Target, a Roadblock/LC7 domain-containing protein from Candidatus Altarchaeota: MPESKKESLLRVLKELASIGDIEGSAIVTRDGLLIASDLSADIDAETLAAMSATMVGAAETAVSELKRGTVERVIAEGEQTKLITTGAGPNAVLVSMVNKSANLGLILVEMKRTAHMIEKEME

Starting antibody Fv, with heavy chain (HC) and light chain (LC) each numbered sequentially: VH: QVQLVQSGAEVKKPGASVKVSCKAFGYTFTSYAIHWVRQAPGQGLEWVGWIHPKIGDTNYAQKFQGRVTMTRDTSISTAYMELSRLRSDDTAVYYCARNNLDNQGLDIWGQGTMVTVSS VL: DIQMTQSPSSVSASVGDRVTIACRASESVFFLLNWYQQRPGKAPQLLIYAASFLESGVPSRFSGSGSGTDFTLTINSLQPEDFATYYCQQVLKLPATFGGGTKLEIK

Folding the sequences together gives this model.
Amino acid sequence: MPESKKESLLRVLKELASIGDIEGSAIVTRDGLLIASDLSADIDAETLAAMSATMVGAAETAVSELKRGTVERVIAEGEQTKLITTGAGPNAVLVSMVNKSANLGLILVEMKRTAHMIEKEME
Amino acid sequence: QVQLVQSGAEVKKPGASVKVSCKAFGYTFTSYAIHWVRQAPGQGLEWVGWIHPKIGDTNYAQKFQGRVTMTRDTSISTAYMELSRLRSDDTAVYYCARNNLDNQGLDIWGQGTMVTVSS
Amino acid sequence: DIQMTQSPSSVSASVGDRVTIACRASESVFFLLNWYQQRPGKAPQLLIYAASFLESGVPSRFSGSGSGTDFTLTINSLQPEDFATYYCQQVLKLPATFGGGTKLEIK
């Protein structure tokens, strides 16, 4: 039986989580609608989706007004965790909650690869 | 057990405002977005807007922007939709509906509130 | 806004028939498409989400298919209780627009 596209997206998130130091991830529409998530039960997925879309939208507006290209990613660095977003095609955003002590370089590379896989699944 | 219960029917004059309530039972109110959808008599479904009950963020369809306000009171698990400057073509049944976390489907609907606008 | 077009606007069929209802989006919505059933005088009820997944409690005679811009809802053995109006809804972009509806009438 072929895997549904939603099931494929869930698998992609689970694979991203296996890299380590990622506390959870979600795929959201650019309007803040949750498409898929791999989050612990204590994280409010709907709130994360809405807030991530808002953050990306504001960043895109700012960069566009400065005429300095397009947004590649947005990183919000908190005391305990980092929230990292990256575009996953024209319609989706990948968001991850990342351990403060994580190797950011590795995480960003893996998120970019994951975002490309998400874009392909949503074609 | 899981249900949304809406306030009763309203009759209004053009230019007035109406506020419809939607009380949630049997689930964690703050974990699910509430959508508002209306249906004019004999017509199809029209999306009005949404609210995230936990943070209070909203998004409204452009045709209602400036006339609709969606709020909530988390202490009584109740969402509200207020529509101002009513016109006769706002006559409709107004539904609240819960957004399912996994699929963005509106899986629980209120019974609907008829709002009639007549001179 | 993404426009959703349903066809036909109404259909008459007999108990036991197979009925297919179409929904077309003005731009790709991928699999982000829901179907609802609304019986006369009642609130809509979710039937199908993510184009093809049945909501809990929905009879297996209902199925959904499609992706991108073209979607179908199929009822494989029409029952008397299926007399209703059916709506598709896209959930890729806000406003989360509905199709115009298809009224299913039982002969």
């Amino acid at each position: 039986m072929p895997e549904s596209k939603k099931e494929s997206l869930l698998r992609v998130l689970k694979e991203l989580a296996s890299i380590g130091d990622i506390e959870g991830s979600a795929i959201v529409t650019r309007d803040g609608l949750l498409i898929a998530s791999d989050l612990s039960a204590d994280i409010d997925a709907e709130t994360l989706a809405a807030m991530s879309a808002t953050m990306v939208g504001a960043a895109e507006t700012a960069v566009s007004e400065l005429k300095r290209g397009t947004v590649e990613r947005v990183i919000a660095e908190g005391e305990q965790t980092k929230l990292i977003t990256t575009g996953a095609g024209p319609n989706a955003v990948l968001v991850s909650m990342v351990n403060k002590s994580a190797n950011l370089g590795l995480i960003l590379v893996e998120m970019k690869r994951t975002a490309h896989m998400i874009e392909k699944e949503m074609e | 057990q899981v249900q949304l219960v809406q306030s009763g029917a309203e009759v209004k004059k053009p230019g007035a405002s109406v506020k419809v309530s939607c009380k949630a039972f049997g689930y964690t109110f703050t974990s699910y977005a509430i959508h508002w959808v209306r249906q004019a008599p004999g017509q199809g479904l029209e999306w009005v807007g949404w609210i995230h009950p936990k943070i209070g963020d909203t998004n409204y369809a452009q045709k209602f922007q400036g006339r609709v306000t969606m709020t909530r009171d988390t202490s009584i698990s109740t969402a509200y939709m207020e529509l101002s400057r009513l016109r006769s073509d706002d006559t409709a049944v107004y539904y609240c509906a819960r957004n399912n976390l996994d699929n963005q489907g509106l899986d629980i609907w209120g019974q609907g509130t008829m709002v009639t606008v007549s001179s | 806004d993404i426009q959703m077009t349903q066809s036909p606007s109404s259909v008459s069929a007999s108990v036991g028939d197979r009925v297919t209802i179409a929904c077309r989006a003005s731009e790709s919505v991928f699999f982000l498409l829901n179907w609802y059933q609304q019986r006369p005088g009642k609130a809509p009820q979710l039937l199908i989400y993510a184009a093809s997944f049945l909501e809990s409690g929905v009879p297996s005679r209902f199925s959904g298919s499609g992706s991108g811009t073209d979607f179908t809802l199929t009822i494989n053995s029409l029952q008397p209780e299926d007399f209703a109006t059916y709506y598709c809804q896209q959930v890729l972009k806000l406003p989360a627009t509905f199709g115009g509806g298809t009224k299913l009438e039982i002969k």

All structures and outcomes here were computed, so each verdict came from a prediction rather than an experiment.

The first variant swapped K to F at LC position 93, in CDR-L3, and was a far poorer predicted binder than the starting design. The lysine had only grazed target D31 and N91, both in loops. With phenylalanine, the antibody could not be placed reliably on the target, so there were no new contacts to examine. A flexible, positive side chain may have suited the surroundings of acidic D31 better than a bulky nonpolar ring. The starting sequence remained the working design.

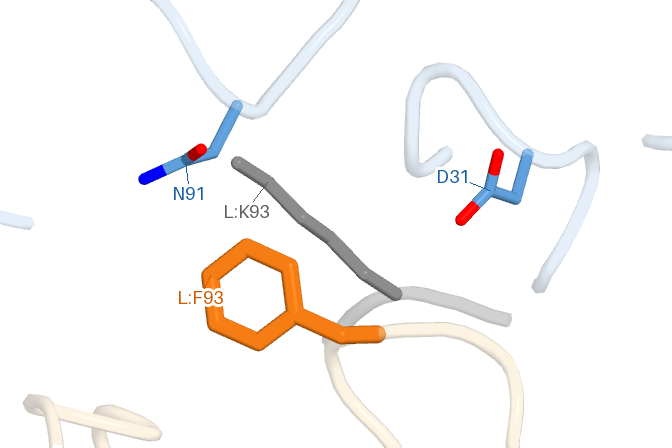
K to F at LC position 93 beside target D31 and N91, with the old side chain in gray, the new one in orange and target residues in blue. Throughout, dashed lines are the polar contacts of just the one model drawn; the text counts only contacts that most of the models share.

The next variant paired L to Q at HC position 101, in CDR-H3, with L to K at LC position 94, in CDR-L3. Predicted affinity fell sharply, and neither swap was kept. HC L101 had rested against target E46, while LC L94 had lain against target D31 and L33 and made a backbone hydrogen bond to D31. The variant gave no trustworthy binding geometry. Putting a charge beside nonpolar target L33 was one plausible cause, but the effects of the two swaps could not be separated.

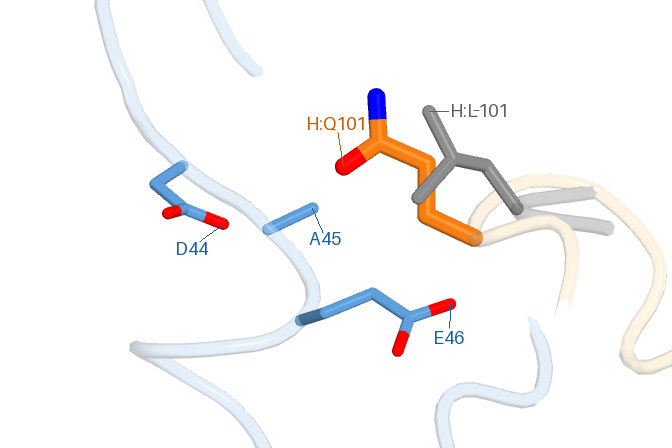
L to Q at HC position 101, shown with target D44, A45 and E46.

A lone swap of L to N at HC position 101 was predicted to be tolerated, with no clear change in binding. Like leucine, asparagine sat against E46 in a target helix, and it added a backbone hydrogen bond to that residue. Nearby, HC A33 gained its own backbone hydrogen bond to E46, while HC K54 lost its salt bridge to target D44 and settled against target T47. These gains and losses may have cancelled out. The working design was unchanged.

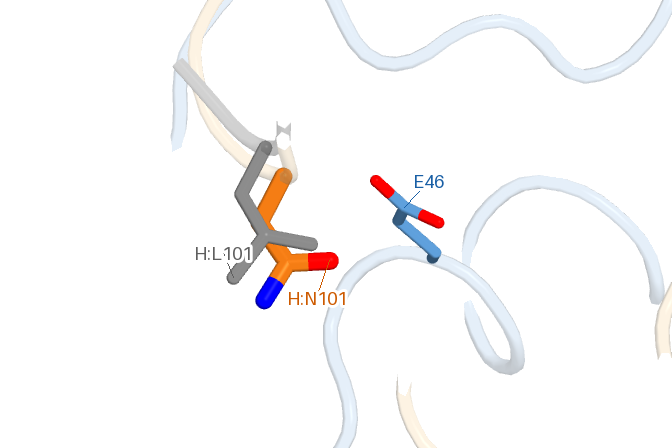
L to N at HC position 101, next to target E46.

With L to P at HC position 101, the variant came out ahead in the prediction and became the working design. Proline kept the contact with target E46, and the only other change was that HC Q104 stopped packing against target L34, so the contacts did not explain the gain. Because its ring restricts the backbone, proline may have helped hold CDR-H3 in a shape that fitted the target.

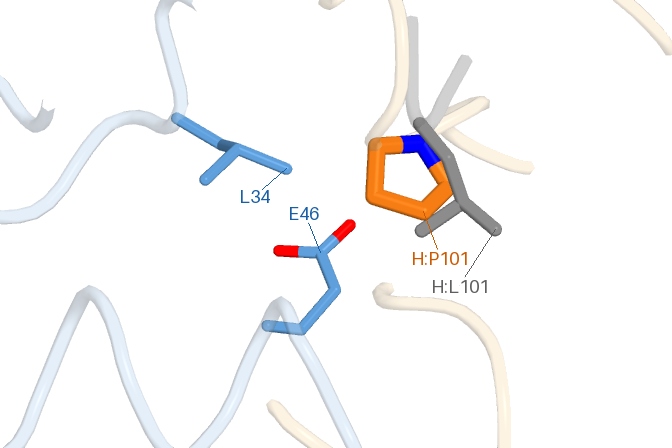
L to P at HC position 101, with target L34 and E46.

Swapping D to I at HC position 102, also in CDR-H3, gave a poorer predicted binder and was not carried forward. Both residues made a backbone hydrogen bond to target K6, but in the variant HC Q104 lost its hydrogen bond to the backbone of target L34. The branched isoleucine may have shifted the loop enough to break that bond. Removing a negative charge near the target lysine could also have contributed.

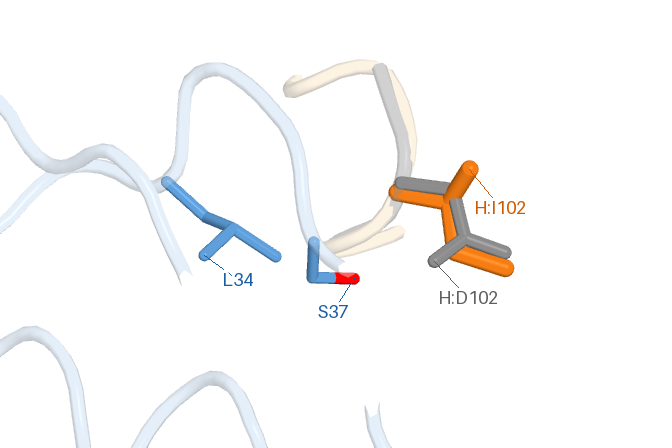
D to I at HC position 102, with target L34 and S37.

A variant combining K to T at HC position 54, in CDR-H2, with D to Y at HC position 102 was predicted to bind far more weakly. In the working design, HC K54 formed a salt bridge with target D44, and HC D102 had its backbone hydrogen bond to target K6. The variant's placement was too uncertain to show what replaced them. Losing two charges, or fitting a large ring into CDR-H3, could have been responsible, but neither swap could be blamed alone. Both were dropped.

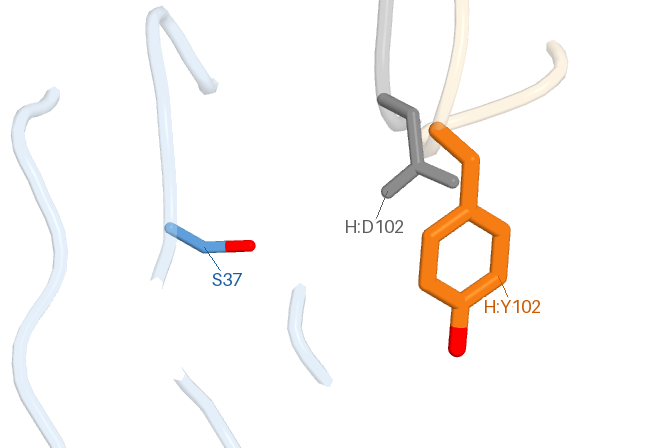
D to Y at HC position 102 near target S37, with the variant overlaid on the earlier design's pose.

Two CDR-H2 swaps came next, H to M at HC position 52 and D to F at HC position 57, and predicted affinity rose. HC H52 had touched only target E46, whereas methionine reached E46, T47 and A50. HC D57 had made no consistent contact, whereas phenylalanine lay against target M51 and T54. Together, the new side chains covered more of this helical stretch, whose alanine, methionine and threonine methyl groups probably favored nonpolar partners. The credit belonged to the pair, and both joined HC P101 in the working design.

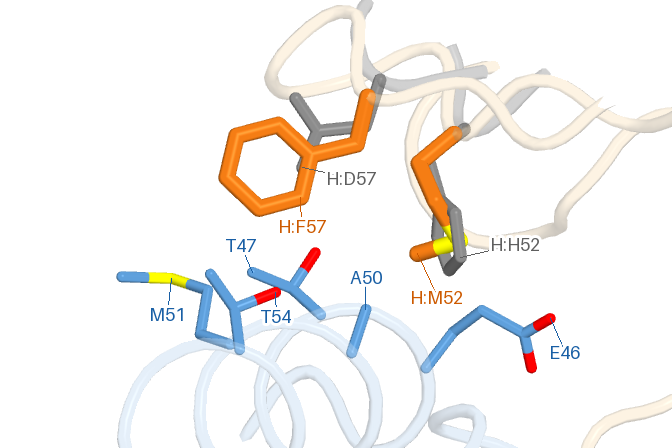
H to M at HC position 52 and D to F at HC position 57, with target E46, T47, A50, M51 and T54.

The swap of N to I at HC position 103, in CDR-H3, was predicted to be advantageous and was carried forward. Neither asparagine nor isoleucine made lasting contact with the target, so direct contacts offered no explanation. An indirect effect on the loop's shape or on packing within the antibody was possible.

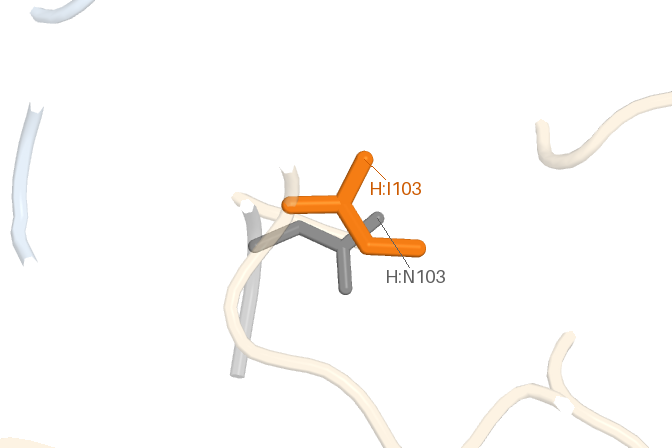
N to I at HC position 103, with no target residue near enough to be drawn.

Changing F to M at HC position 57 left predicted affinity about where it was. In the working design, the phenylalanine now rested on target A50 and M51, and methionine covered the same residues. This suggested that the patch was served by a sizeable nonpolar side chain, whether or not it was aromatic. HC F57 stayed.

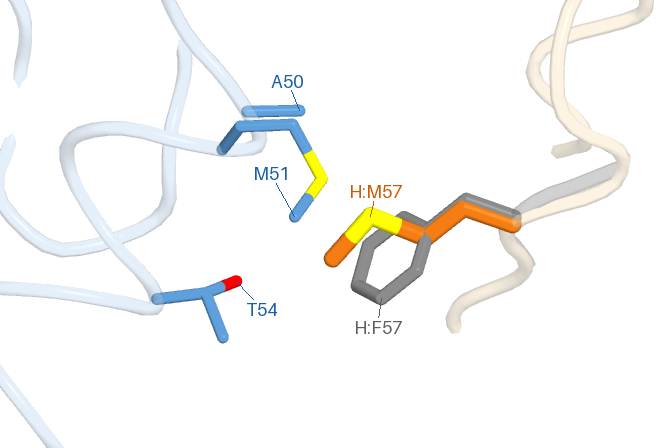
F to M at HC position 57, with target A50, M51 and T54.

A variant with F to Y at LC position 53, in CDR-L2, came out level in the prediction. Phenylalanine had lain against target S4, K6 and E7. Tyrosine kept the K6 contact and formed hydrogen bonds to S4 and E7, as its added hydroxyl allowed, while elsewhere HC M52 lost contact with target A50. Polar groups must give up water to bond with each other, which may be why the new bonds brought no net benefit. The working design kept LC F53.

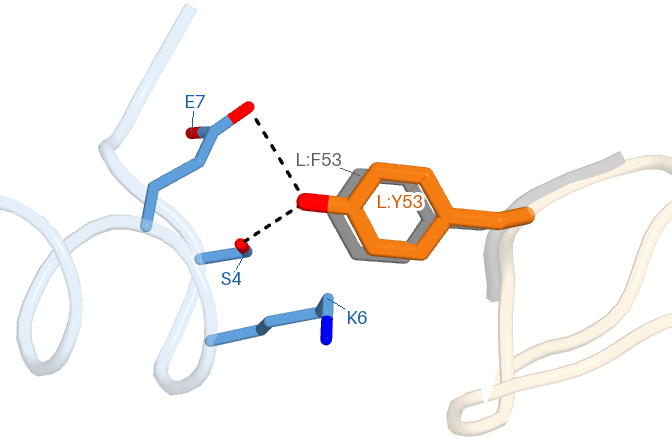
F to Y at LC position 53, with target S4, K6 and E7.

Reversing a charge, K to E at HC position 54, was predicted to be tolerated, with little effect either way. By this stage the lysine no longer formed its salt bridge and only brushed target D44 and T47, and glutamate did the same. That an acid could sit near acidic D44 at no evident cost suggested that the position contributed little in this working design. The swap was not adopted.

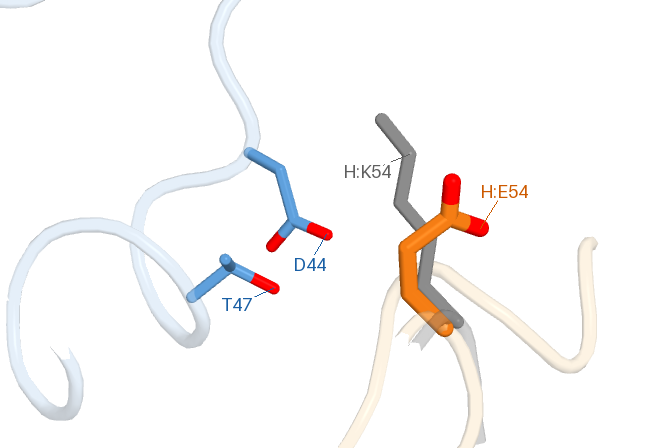
K to E at HC position 54, near target D44 and T47.

When Q to L at HC position 104, in CDR-H3, was combined with K to N at LC position 93, the variant came out far behind in the prediction. HC Q104 had touched target L33 and hydrogen bonded to the backbone of target L34. Leucine kept the L33 contact but had no polar group for the bond. LC K93 had skimmed target D31, L33 and N91, while the shorter asparagine skimmed only D31. Elsewhere, HC W50 gained contact with target L33, LC F30 gained contact with target E123, and HC M52 lost target T47.

Both the missing hydrogen bond and the missing lysine were plausible causes, since each had accompanied an earlier fall in predicted affinity. This variant could not distinguish them, and neither swap was kept.

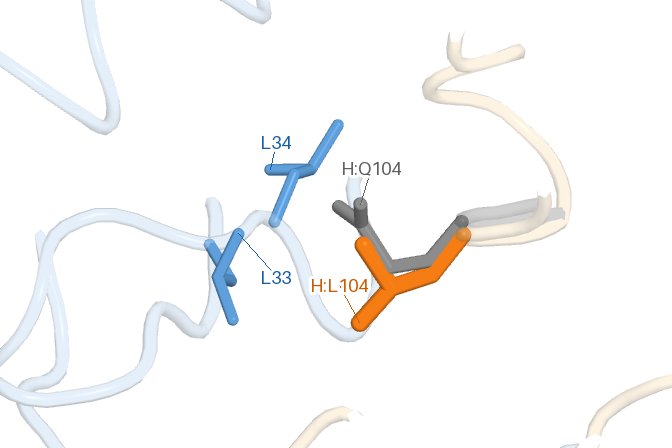
Q to L at HC position 104, with target L33 and L34.

Swapping V to F at LC position 91, in CDR-L3, was predicted to be damaging. Valine and phenylalanine both made only glancing contact with target T29 and L33, so the contacts did not account for the loss. The ring may have crowded neighboring antibody residues without gaining any useful hold on the target. Valine remained in the working design.

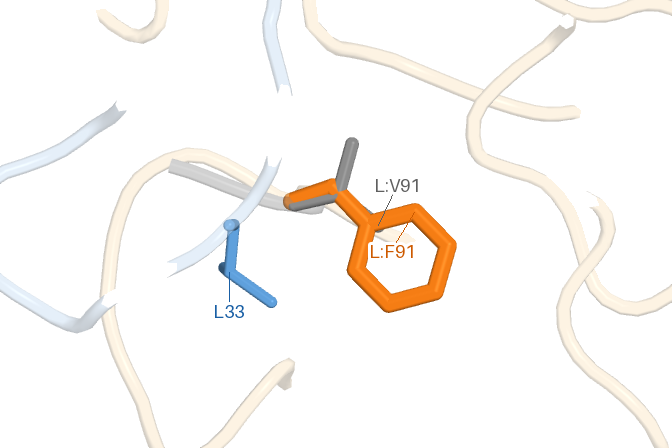
V to F at LC position 91, beside target L33.

At the same site, V to I at LC position 91 gave a variant predicted to bind more weakly than the working design. Isoleucine made the same light contact with target T29 and L33 as valine, but HC Q104 no longer packed against L33. Even one extra carbon may have disturbed the neighboring CDR-H3. Both results at this position were consistent with a space too tight for anything larger than valine, which was retained.

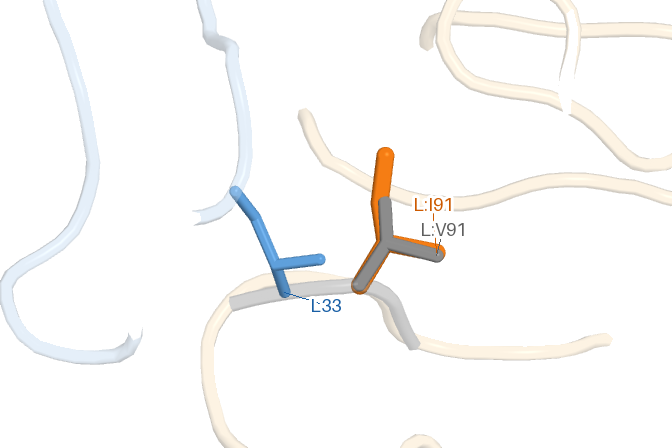
V to I at LC position 91, beside target L33.

With I to L at HC position 55, in CDR-H2, predicted affinity held about steady. Isoleucine had contacted target T47 and M51, whereas leucine reached only M51, and HC M52 lost its contact with target A50. Keeping a nonpolar side chain against M51 was apparently enough to absorb these changes. The working design kept HC I55.

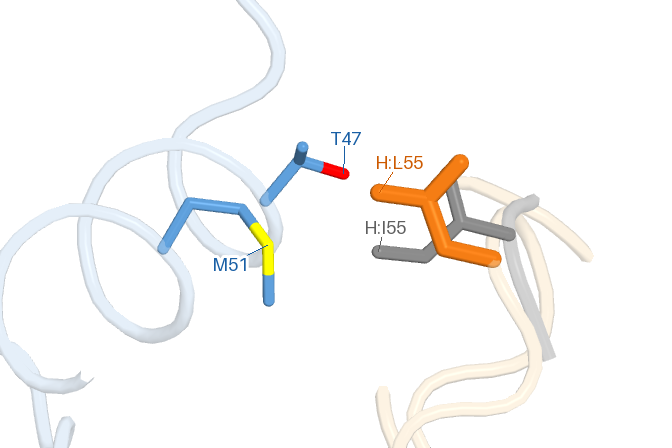
I to L at HC position 55, with target T47 and M51.

The best design in the series was a far better predicted binder than the start, and its interface was modelled with confidence. It carried four HC swaps: H to M at position 52, D to F at position 57, L to P at position 101 and N to I at position 103.

Its sequence was: VH: QVQLVQSGAEVKKPGASVKVSCKAFGYTFTSYAIHWVRQAPGQGLEWVGWIMPKIGFTNYAQKFQGRVTMTRDTSISTAYMELSRLRSDDTAVYYCARNNPDIQGLDIWGQGTMVTVSS VL: DIQMTQSPSSVSASVGDRVTIACRASESVFFLLNWYQQRPGKAPQLLIYAASFLESGVPSRFSGSGSGTDFTLTINSLQPEDFATYYCQQVLKLPATFGGGTKLEIK

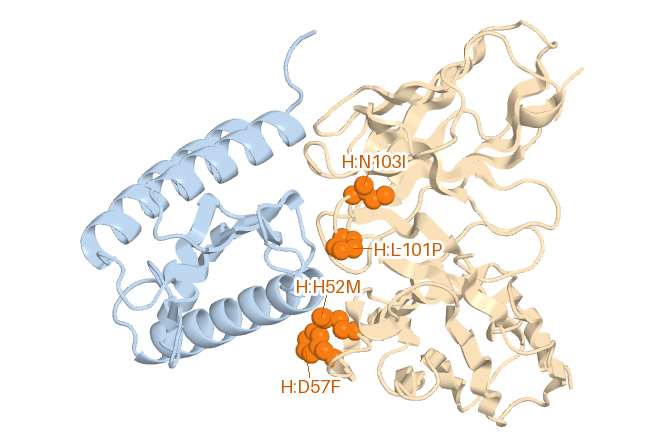
The whole final complex, with the target in pale blue, the binder in pale orange and the side chains that differ from the start as orange spheres.

Overall, the predictions favored nonpolar side chains at HC positions 52, 55 and 57, covering the target helix around T47, A50 and M51, with leucine tolerated at 55 and methionine at 57. Target E46 took hydrogen bonds from HC A33 and N99 and lay against HC P101. In CDR-H3, proline was the best residue tried at 101, aspartate was preferred at 102, and isoleucine helped at 103 without steady target contact. Every improved design retained the hydrogen bond from HC Q104 to the backbone of target L34.

The LC supplied mostly aromatic and aliphatic contacts. LC F31 and F53 covered the target's N-terminal region, with tyrosine tolerated at 53, and LC L94 met target D31 and L33. LC L32 met target I35, and LC F30 and L92 met target N91, though these positions, like LC F31, were never varied.

The predictions argued against enlarging LC V91, placing phenylalanine at LC position 93 or placing isoleucine at HC position 102. They also favored leaving LC K93, LC L94 and HC Q104 alone, although the evidence for the last two came only from paired swaps. Extra hydrogen bonds did not by themselves raise predicted affinity.